A phenylalanine in a loop near the C-terminus marked the binding site on the target, the protein-export chaperone SecB from Bacteroidota. The starting design, a 77-residue minibinder, met this site mainly with its second and third helices. All structures and binding outcomes were computer predictions based on the modelled interface, and none was measured.

Target sequence: MTQNVGKQENLRFDGVKFYAVHFDILGEPAENTDINLDVTPKVFYHSETKFDIVYDVELTASDVFKINIRSVGYFELSQEILKNINIKKQLINTNAPAIAFPYIRSFISAFTANLGTIPSLTIPTHFFKGELEEFND

Starting design: QEEEDEAVELEDASGLSFEEKVARARRLLARLKVRQARGEFDEHVSDIEEAFEEAVEDEDEEKLEMIIFLQQYLLNQ

Computed backbone of the complex, before any changes:
């Protein structure tokens, strides 16, 4: 089944906020330092239509540095889309994380570029596959 | 140009072949780039293009399906 949405919004994005940013210098750079990235979106439901996407980002270079960032994207579904469960699931599990992620990627690039202690870093694009786990804090 | 204002169906692309997914994602990306030139979607278009190129290289059909759905959503904004 296809749905023609025209110019009506089925998923409204209300912005991204960054709540916790931690940066630790752990040691001196080495020639073979690997950078590891953990980006895992989770969902927090306020109601059937209102939800947040929570990203807990960890960017590490073993024994050199560690960056932890918590970012929250705010979203609301239209009442009309609730009847189409398949589209609703895609909007929550796929689109909402993908809409918020570029803001996180841009933040990390700007943040690291201004540190002066490590090189500027741009994390790769990220598309989460599957159903989001619920955020429990 | 004239296509950037048309509504786009939110379709599941899972039934398309790999080549059809690539072609559809490429056409949708071109439409996004037209609207980007008007100041829309700046944060998303470059990320989508990079993800699209990676998905084609890796032959990652699931990632292409996700990209197509996101592109269709954005074009309907």
């Amino acid at each position: 089944m296809t749905q023609n949405v025209g110019k009506q919004e089925n998923l409204r994005f209300d912005g991204v906020k960054f709540y916790a940013v931690h940066f630790d210098i752990l040691g001196e750079p080495a020639e073979n330092t690997d950078i590891n990235l953990d980006v895992t979106p989770k969902v927090f439901y306020h109601s059937e239509t209102k939800f947040d996407i929570v990203y807990d980002v960890e960017l590490t270079a073993s024994d050199v540095f560690k960056i932890n960032i918590r970012s929250v994207g705010y979203f609301e579904l239209s009442q009309e889309i609730l009847k189409n469960i398949n589209i609703k699931k895609q909007l929550i599990n796929t689109n909402a994380p993908a809409i918020a992620f570029p803001y996180i990627r841009s933040f990390i690039s700007a943040f690291t570029a201004n540190l002066g202690t490590i090189p500027s870093l741009t994390i790769p694009t990220h598309f989460f596959k599957g159903e989001l786990e619920e955020f429990n804090d | 140009q004239e296509e950037e204002d048309e509504a786009v169906e939110l379709e599941d692309a899972s039934g398309l072949s790999f080549e059809e997914k690539v072609a559809r994602a490429r056409r949708l990306l071109a439409r996004l780039k037209v609207r980007q030139a008007r100041g829309e979607f700046d944060e998303h278009v470059s990320d989508i293009e990079e993800a699209f190129e990676e998905a084609v290289e890796d032959e990652d059909e699931e990632k292409l399906e996700m990209i197509i759905f996101l592109q269709q959503y954005l074009l309907n904004q």

E9->M/L70->V, made in the starting design, caused a large decrease in predicted affinity. No reliable binding pose remained. Binder L70 had packed against target N95 and F127, whereas binder E9 had no stable contact. The shorter valine may have fallen short of that surface, although the two substitutions were not separated.

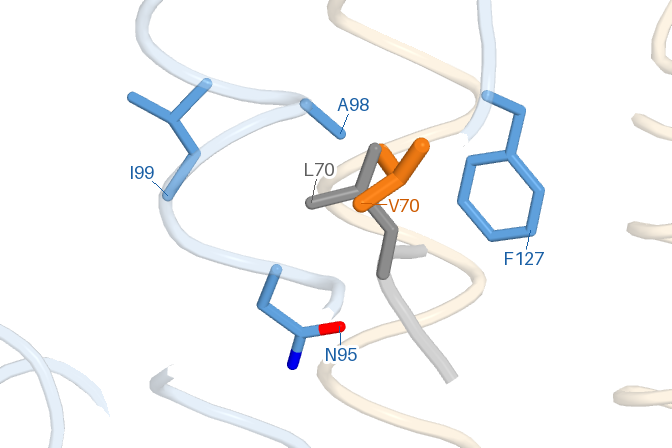
L70->V near target N95, A98, I99 and F127, with the old side chain in gray, the new one in orange and target residues in blue. Throughout, dashed lines are the polar contacts of just the one model drawn; only those that persist from model to model count as bonds in the text.

With E43->R/E54->R, predicted affinity decreased sharply. The model could not place this design with confidence. Binder E43 had rested on target Y103, and binder E54 had hydrogen-bonded to target T125. Reversing both charges may have set helix 2 against the nearby target R105.

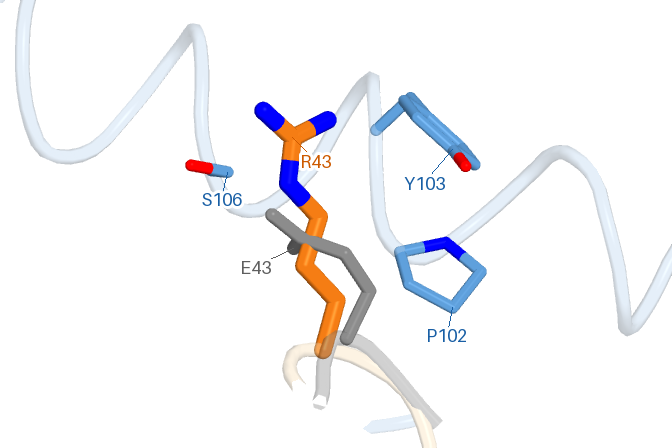
E43->R near target P102, Y103 and S106.

L10->E/D12->G/L70->I/Y73->F led to a large decrease in predicted affinity, without a dependable pose. On the binder, L10 had packed on target I87, and Y73 had lain against target L11, L91 and I99 while hydrogen-bonding to the L11 backbone. The design put a charge at a hydrophobic contact, removed the tyrosine hydroxyl and reshaped position 70, any of which could have mattered.

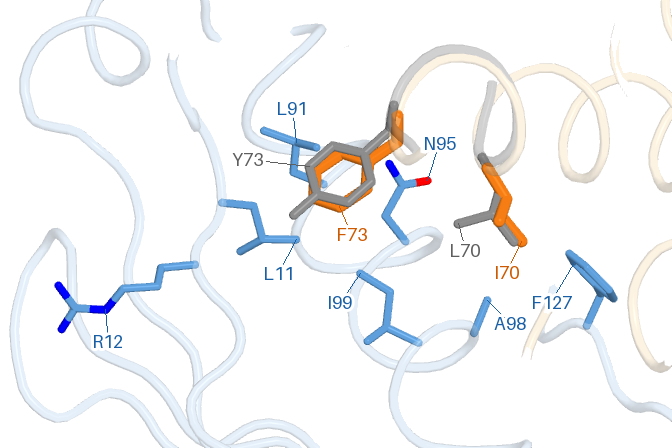
Y73->F and L70->I laid onto the earlier pose, near target L11, L91, N95, I99 and F127.

Predicted affinity decreased steeply with M66->Y/L70->V. Binder M66 had lain against target T94, F127 and K129, where a rigid ring may have fitted less well than a flexible chain. No convincing pose was obtained, and L70->V had already appeared in an unfavorable design, so the tyrosine's share was uncertain.

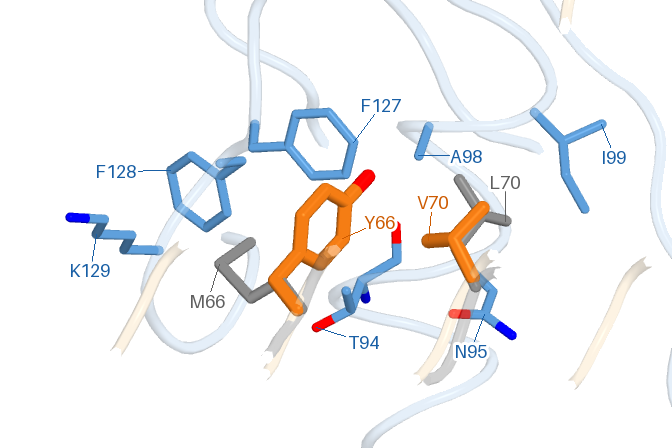
M66->Y and L70->V laid onto the earlier pose, near target T94, N95, F127 and K129.

M66->K/F69->G increased predicted affinity and became the working design. Binder K66 kept the packing on target T94 and F127 and added a backbone hydrogen bond with target Q90. Binder F69 had contacted target I87, Q90, L91 and N95, but glycine only grazed Q90 and N95. The pose shifted: binder E43 replaced E50 in a salt bridge to target R105, binder D47 and E50 hydrogen-bonded to target T125, and binder L70 left F127. Removing the ring may have let helix 3 settle differently, though neither substitution was tested alone.

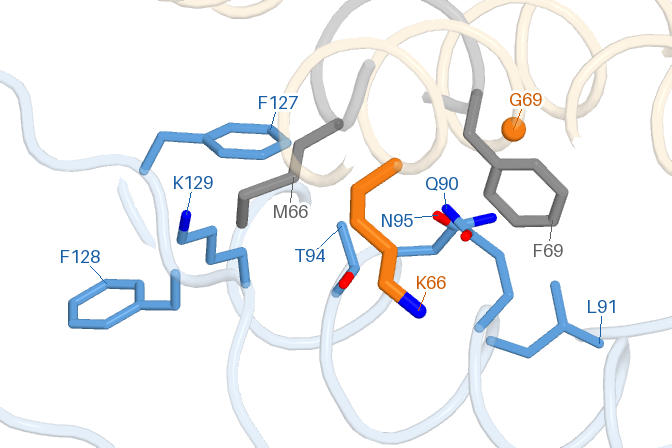
M66->K and F69->G near target Q90, L91, T94, N95 and F127.

K63->R/L75->A decreased predicted affinity. Binder K63 had packed on target F127 and K129, but arginine kept only K129 and brought its positive charge close to that lysine. Binder K66 also lost F127, although L70 regained it. Binder position 75 had no stable contact before or after, making repulsion and poorer packing at position 63 the likelier explanation.

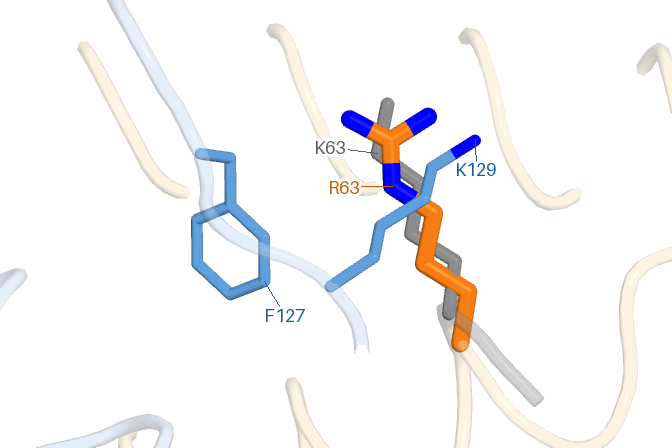
K63->R beside target F127 and K129.

L10->I/A51->L/K63->I/L70->F produced a large increase in predicted affinity, and all four substitutions entered the working design. Binder L51 covered target T125, H126 and F127, where alanine had reached only F127. Binder F70 extended the leucine's contacts with target N95 and A98 to I99 and F127. Binder I63 kept the packing on F127 and K129 without a positive charge, and binder I10 added target V5 to I87.

New hydrogen bonds linked binder K66 to target T94 and the F128 backbone, and binder E62 to the target G130 backbone, while binder H44 lost target I99. Fuller hydrophobic enclosure of F127 plausibly drove the gain, but no single substitution could be credited.

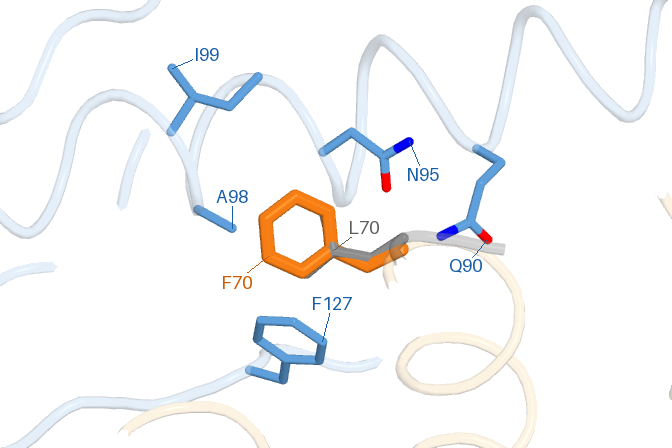
L70->F near target N95, A98, I99 and F127.

For I10->L/K66->Q, predicted affinity decreased. Binder L10 made no lasting contact, giving up target V5 and I87. Binder Q66 retained hydrogen bonds with target Q90, T94 and F128, but lost the bond to the G130 backbone and the packing on F128 and K129. Lysine's longer chain and terminal amine may have suited the loop's backbone carbonyls better.

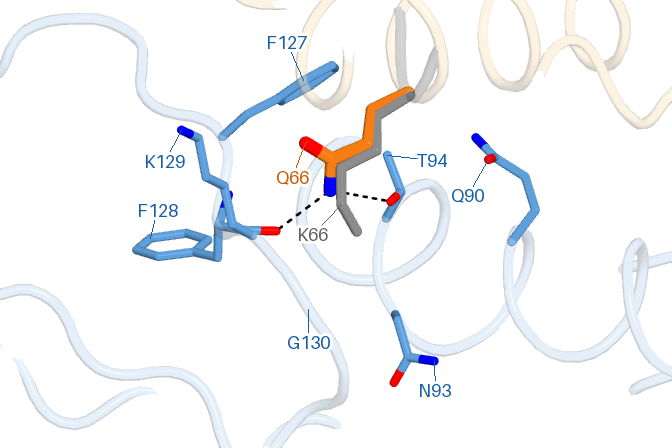
K66->Q near target Q90, T94 and F127 to G130.

E62->N/K66->R brought a decrease in predicted affinity. Binder N62 lost the glutamate's hydrogen bond to the target G130 backbone and only brushed target K129. Binder R66 still bonded to Q90, T94 and G130 of the target but no longer engaged F128. Either the lost acid beside K129 or the fit of the broader guanidinium group could have been responsible.

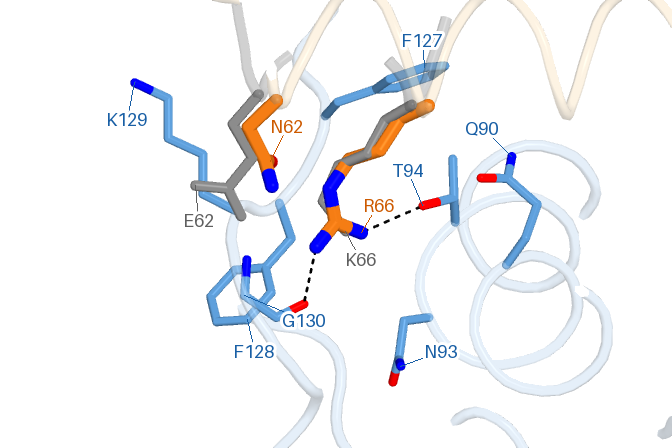
K66->R and E62->N near target T94 and F127 to G130.

A large decrease in predicted affinity followed E50->S/D60->M/I67->K. The design had no credible pose. Binder E50 had scarcely reached target T125, but binder D60 had formed a salt bridge with target K129 and binder I67 had packed on F127. Losing that ion pair and placing a charge against the ring were both plausible causes.

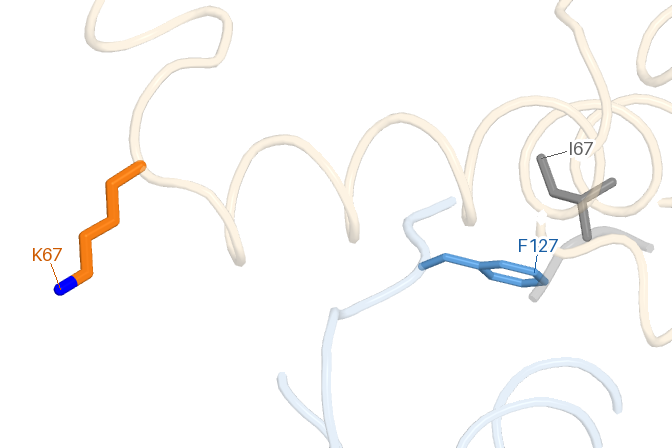
I67->K laid onto the earlier pose, beside target F127.

E9->P/E50->Q/D60->E increased predicted affinity and was carried into the working design. Binder Q50 hydrogen-bonded to the backbone of target T125, perhaps because an amide can donate a hydrogen bond where a carboxylate cannot. Binder E60 preserved the salt bridge to target K129, and binder I63 gained packing on target F128. Binder P9 gave up the glutamate's contact with target T2, so any benefit from proline was not evident in the contacts.

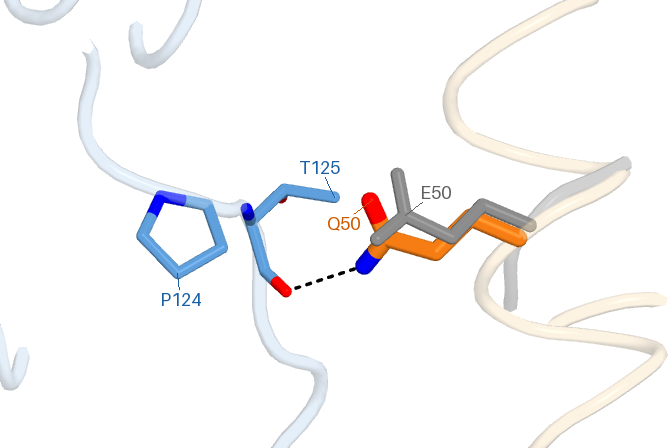
E50->Q beside target P124 and T125.

With L51->F/E65->A/G69->L/L75->F, predicted affinity decreased greatly. No trustworthy pose emerged. Binder L51 had already fitted against target T125 to F127, and binder G69 had sat next to target Q90 and N95, so added bulk may have crowded the shifted pose at either place. Binder E65 and L75 had made little or no contact.

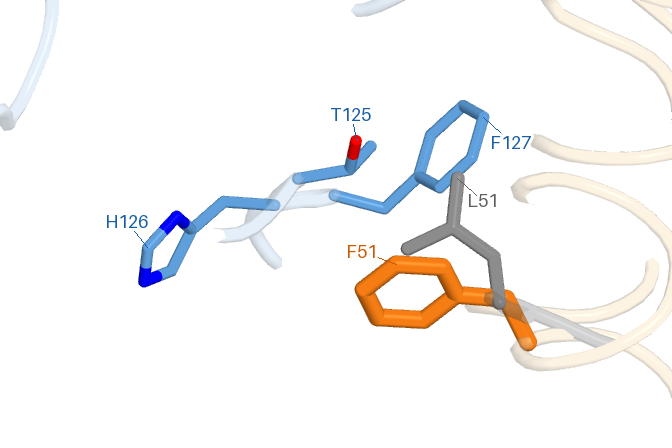
L51->F beside target T125, H126 and F127.

D47->L/E60->R sharply decreased predicted affinity, leaving the pose undetermined. The substitutions removed the acidic partners of two target residues, R105 for binder D47 and K129 for binder E60. Leucine could not form an ion pair, and arginine would be expected to repel K129.

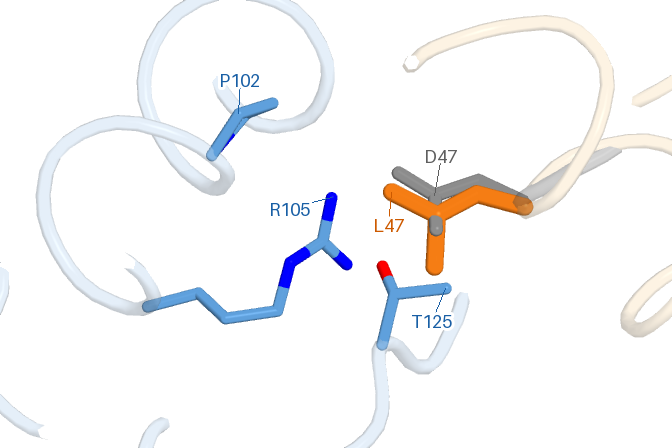
D47->L laid onto the earlier pose, near target P102, R105 and T125.

The decrease in predicted affinity was large for D47->N/E60->W/K66->Y/L75->H. This design also lacked a reliable pose. It removed the same two acids and replaced binder K66, with its hydrogen bonds to target T94, F128 and G130. Asparagine kept the size of aspartate without its charge, but the accompanying substitutions obscured its effect.

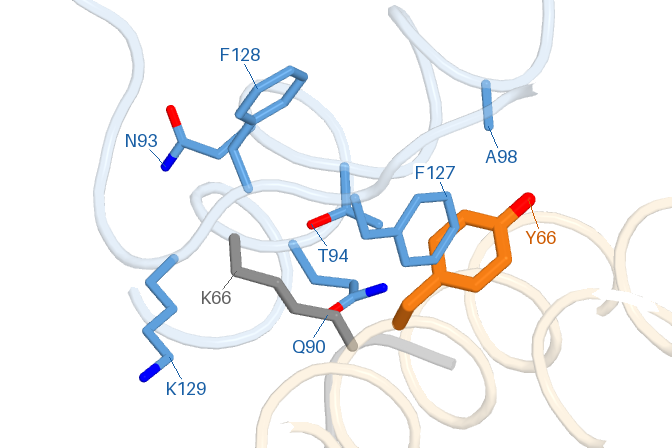
K66->Y laid onto the earlier pose, near target Q90, T94 and F127 to K129.

R35->F/Q50->W/E60->K/L75->T resulted in a steep decrease in predicted affinity, and the binder could not be positioned with confidence. Binder K60 reversed the charge facing target K129, and binder W50 replaced the amide that had bonded to the target T125 backbone. Binder R35 had only skimmed target N4 and seemed less likely to matter.

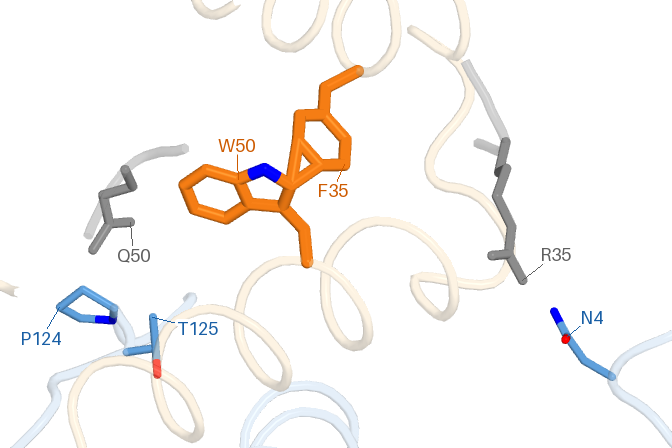
Q50->W and R35->F laid onto the earlier pose, near target N4, P124 and T125.

Predicted affinity decreased heavily with R35->M/H44->P/D47->E/I63->V. No well-defined pose was found. Binder H44 had packed on target P102, and proline there may have distorted helix 2. Binder E47 kept the charge for target R105 but changed its reach, while binder V63 offered less surface to target F127, F128 and K129.

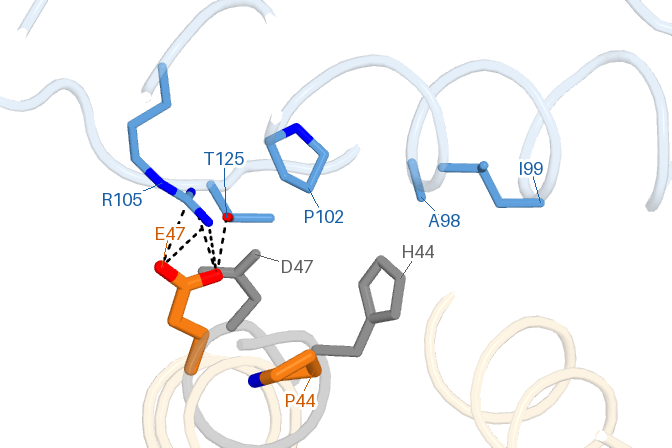
D47->E and H44->P near target I99, P102, R105 and T125.

E60->D/G69->A/Q77->K gave a large decrease in predicted affinity. A pose was retained, in which binder D60 still paired with target K129, binder A69 packed on target Q90, and binder K77 made a backbone hydrogen bond with target K7. Helix 2 gained a hydrogen bond from D47 to target T125, but lost the E43 salt bridge to target R105, the Q50 bond to the T125 backbone and the L51 packing on target H126. Even a methyl group at position 69 may have nudged the binder, although the contacts did not clearly account for so large a decrease.

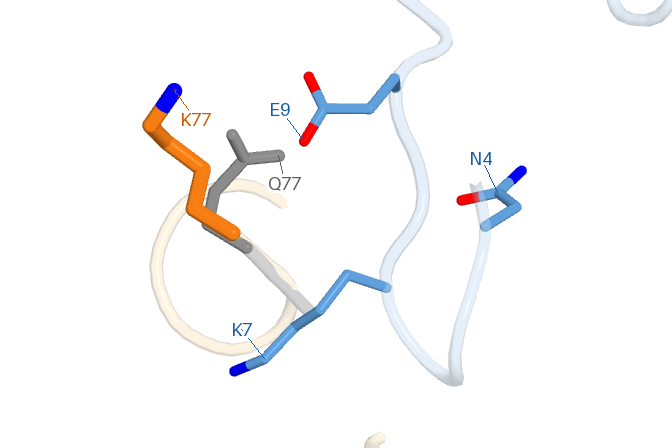
Q77->K near target N4, K7 and E9.

The best design overall was the one produced by E9->P/E50->Q/D60->E. It had a confidently modelled interface and a large increase in predicted affinity over the start, from which it differed by E9->P/L10->I/E50->Q/A51->L/D60->E/K63->I/M66->K/F69->G/L70->F.

Final design: QEEEDEAVPIEDASGLSFEEKVARARRLLARLKVRQARGEFDEHVSDIEQLFEEAVEDEEEEILEKIIGFQQYLLNQ

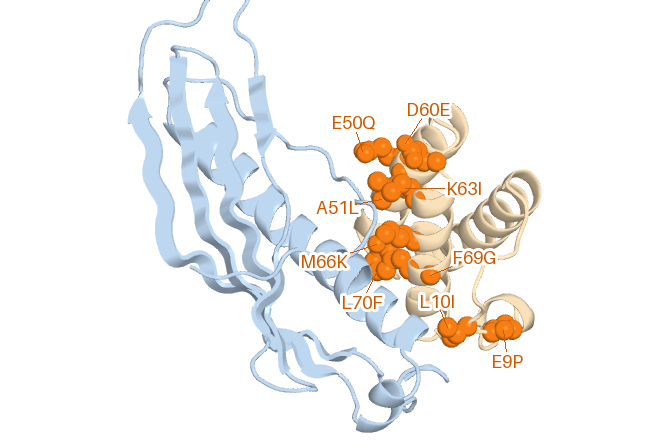
The final complex, with the target in pale blue, the binder in pale orange and side chains that differ from the start as orange spheres.

Taken together, the predictions favored a hydrophobic cradle for target F127, formed by binder L51, I63, I67 and F70. Binder Y73 continued the packing over target L91, N95 and I99, while binder I10 met target I87 and H44 met P102. Around this core they favored acids at binder positions 43 and 47 for target R105, and at 60 and 62 near target K129. An amide at binder position 50 suited the target T125 backbone, lysine at 66 linked target T94 to the F128 and G130 backbone, and glycine at 69 left room beside target Q90.

The predictions disfavored designs that removed or reversed those acids, placed a positive charge at binder position 63 or 67, or put proline in helix 2. The same held for valine or isoleucine at 70, aromatic rings at 51 or 66, and a side chain at 69 once the pose had shifted. Because every design combined several substitutions, these preferences remained inferences about individual positions.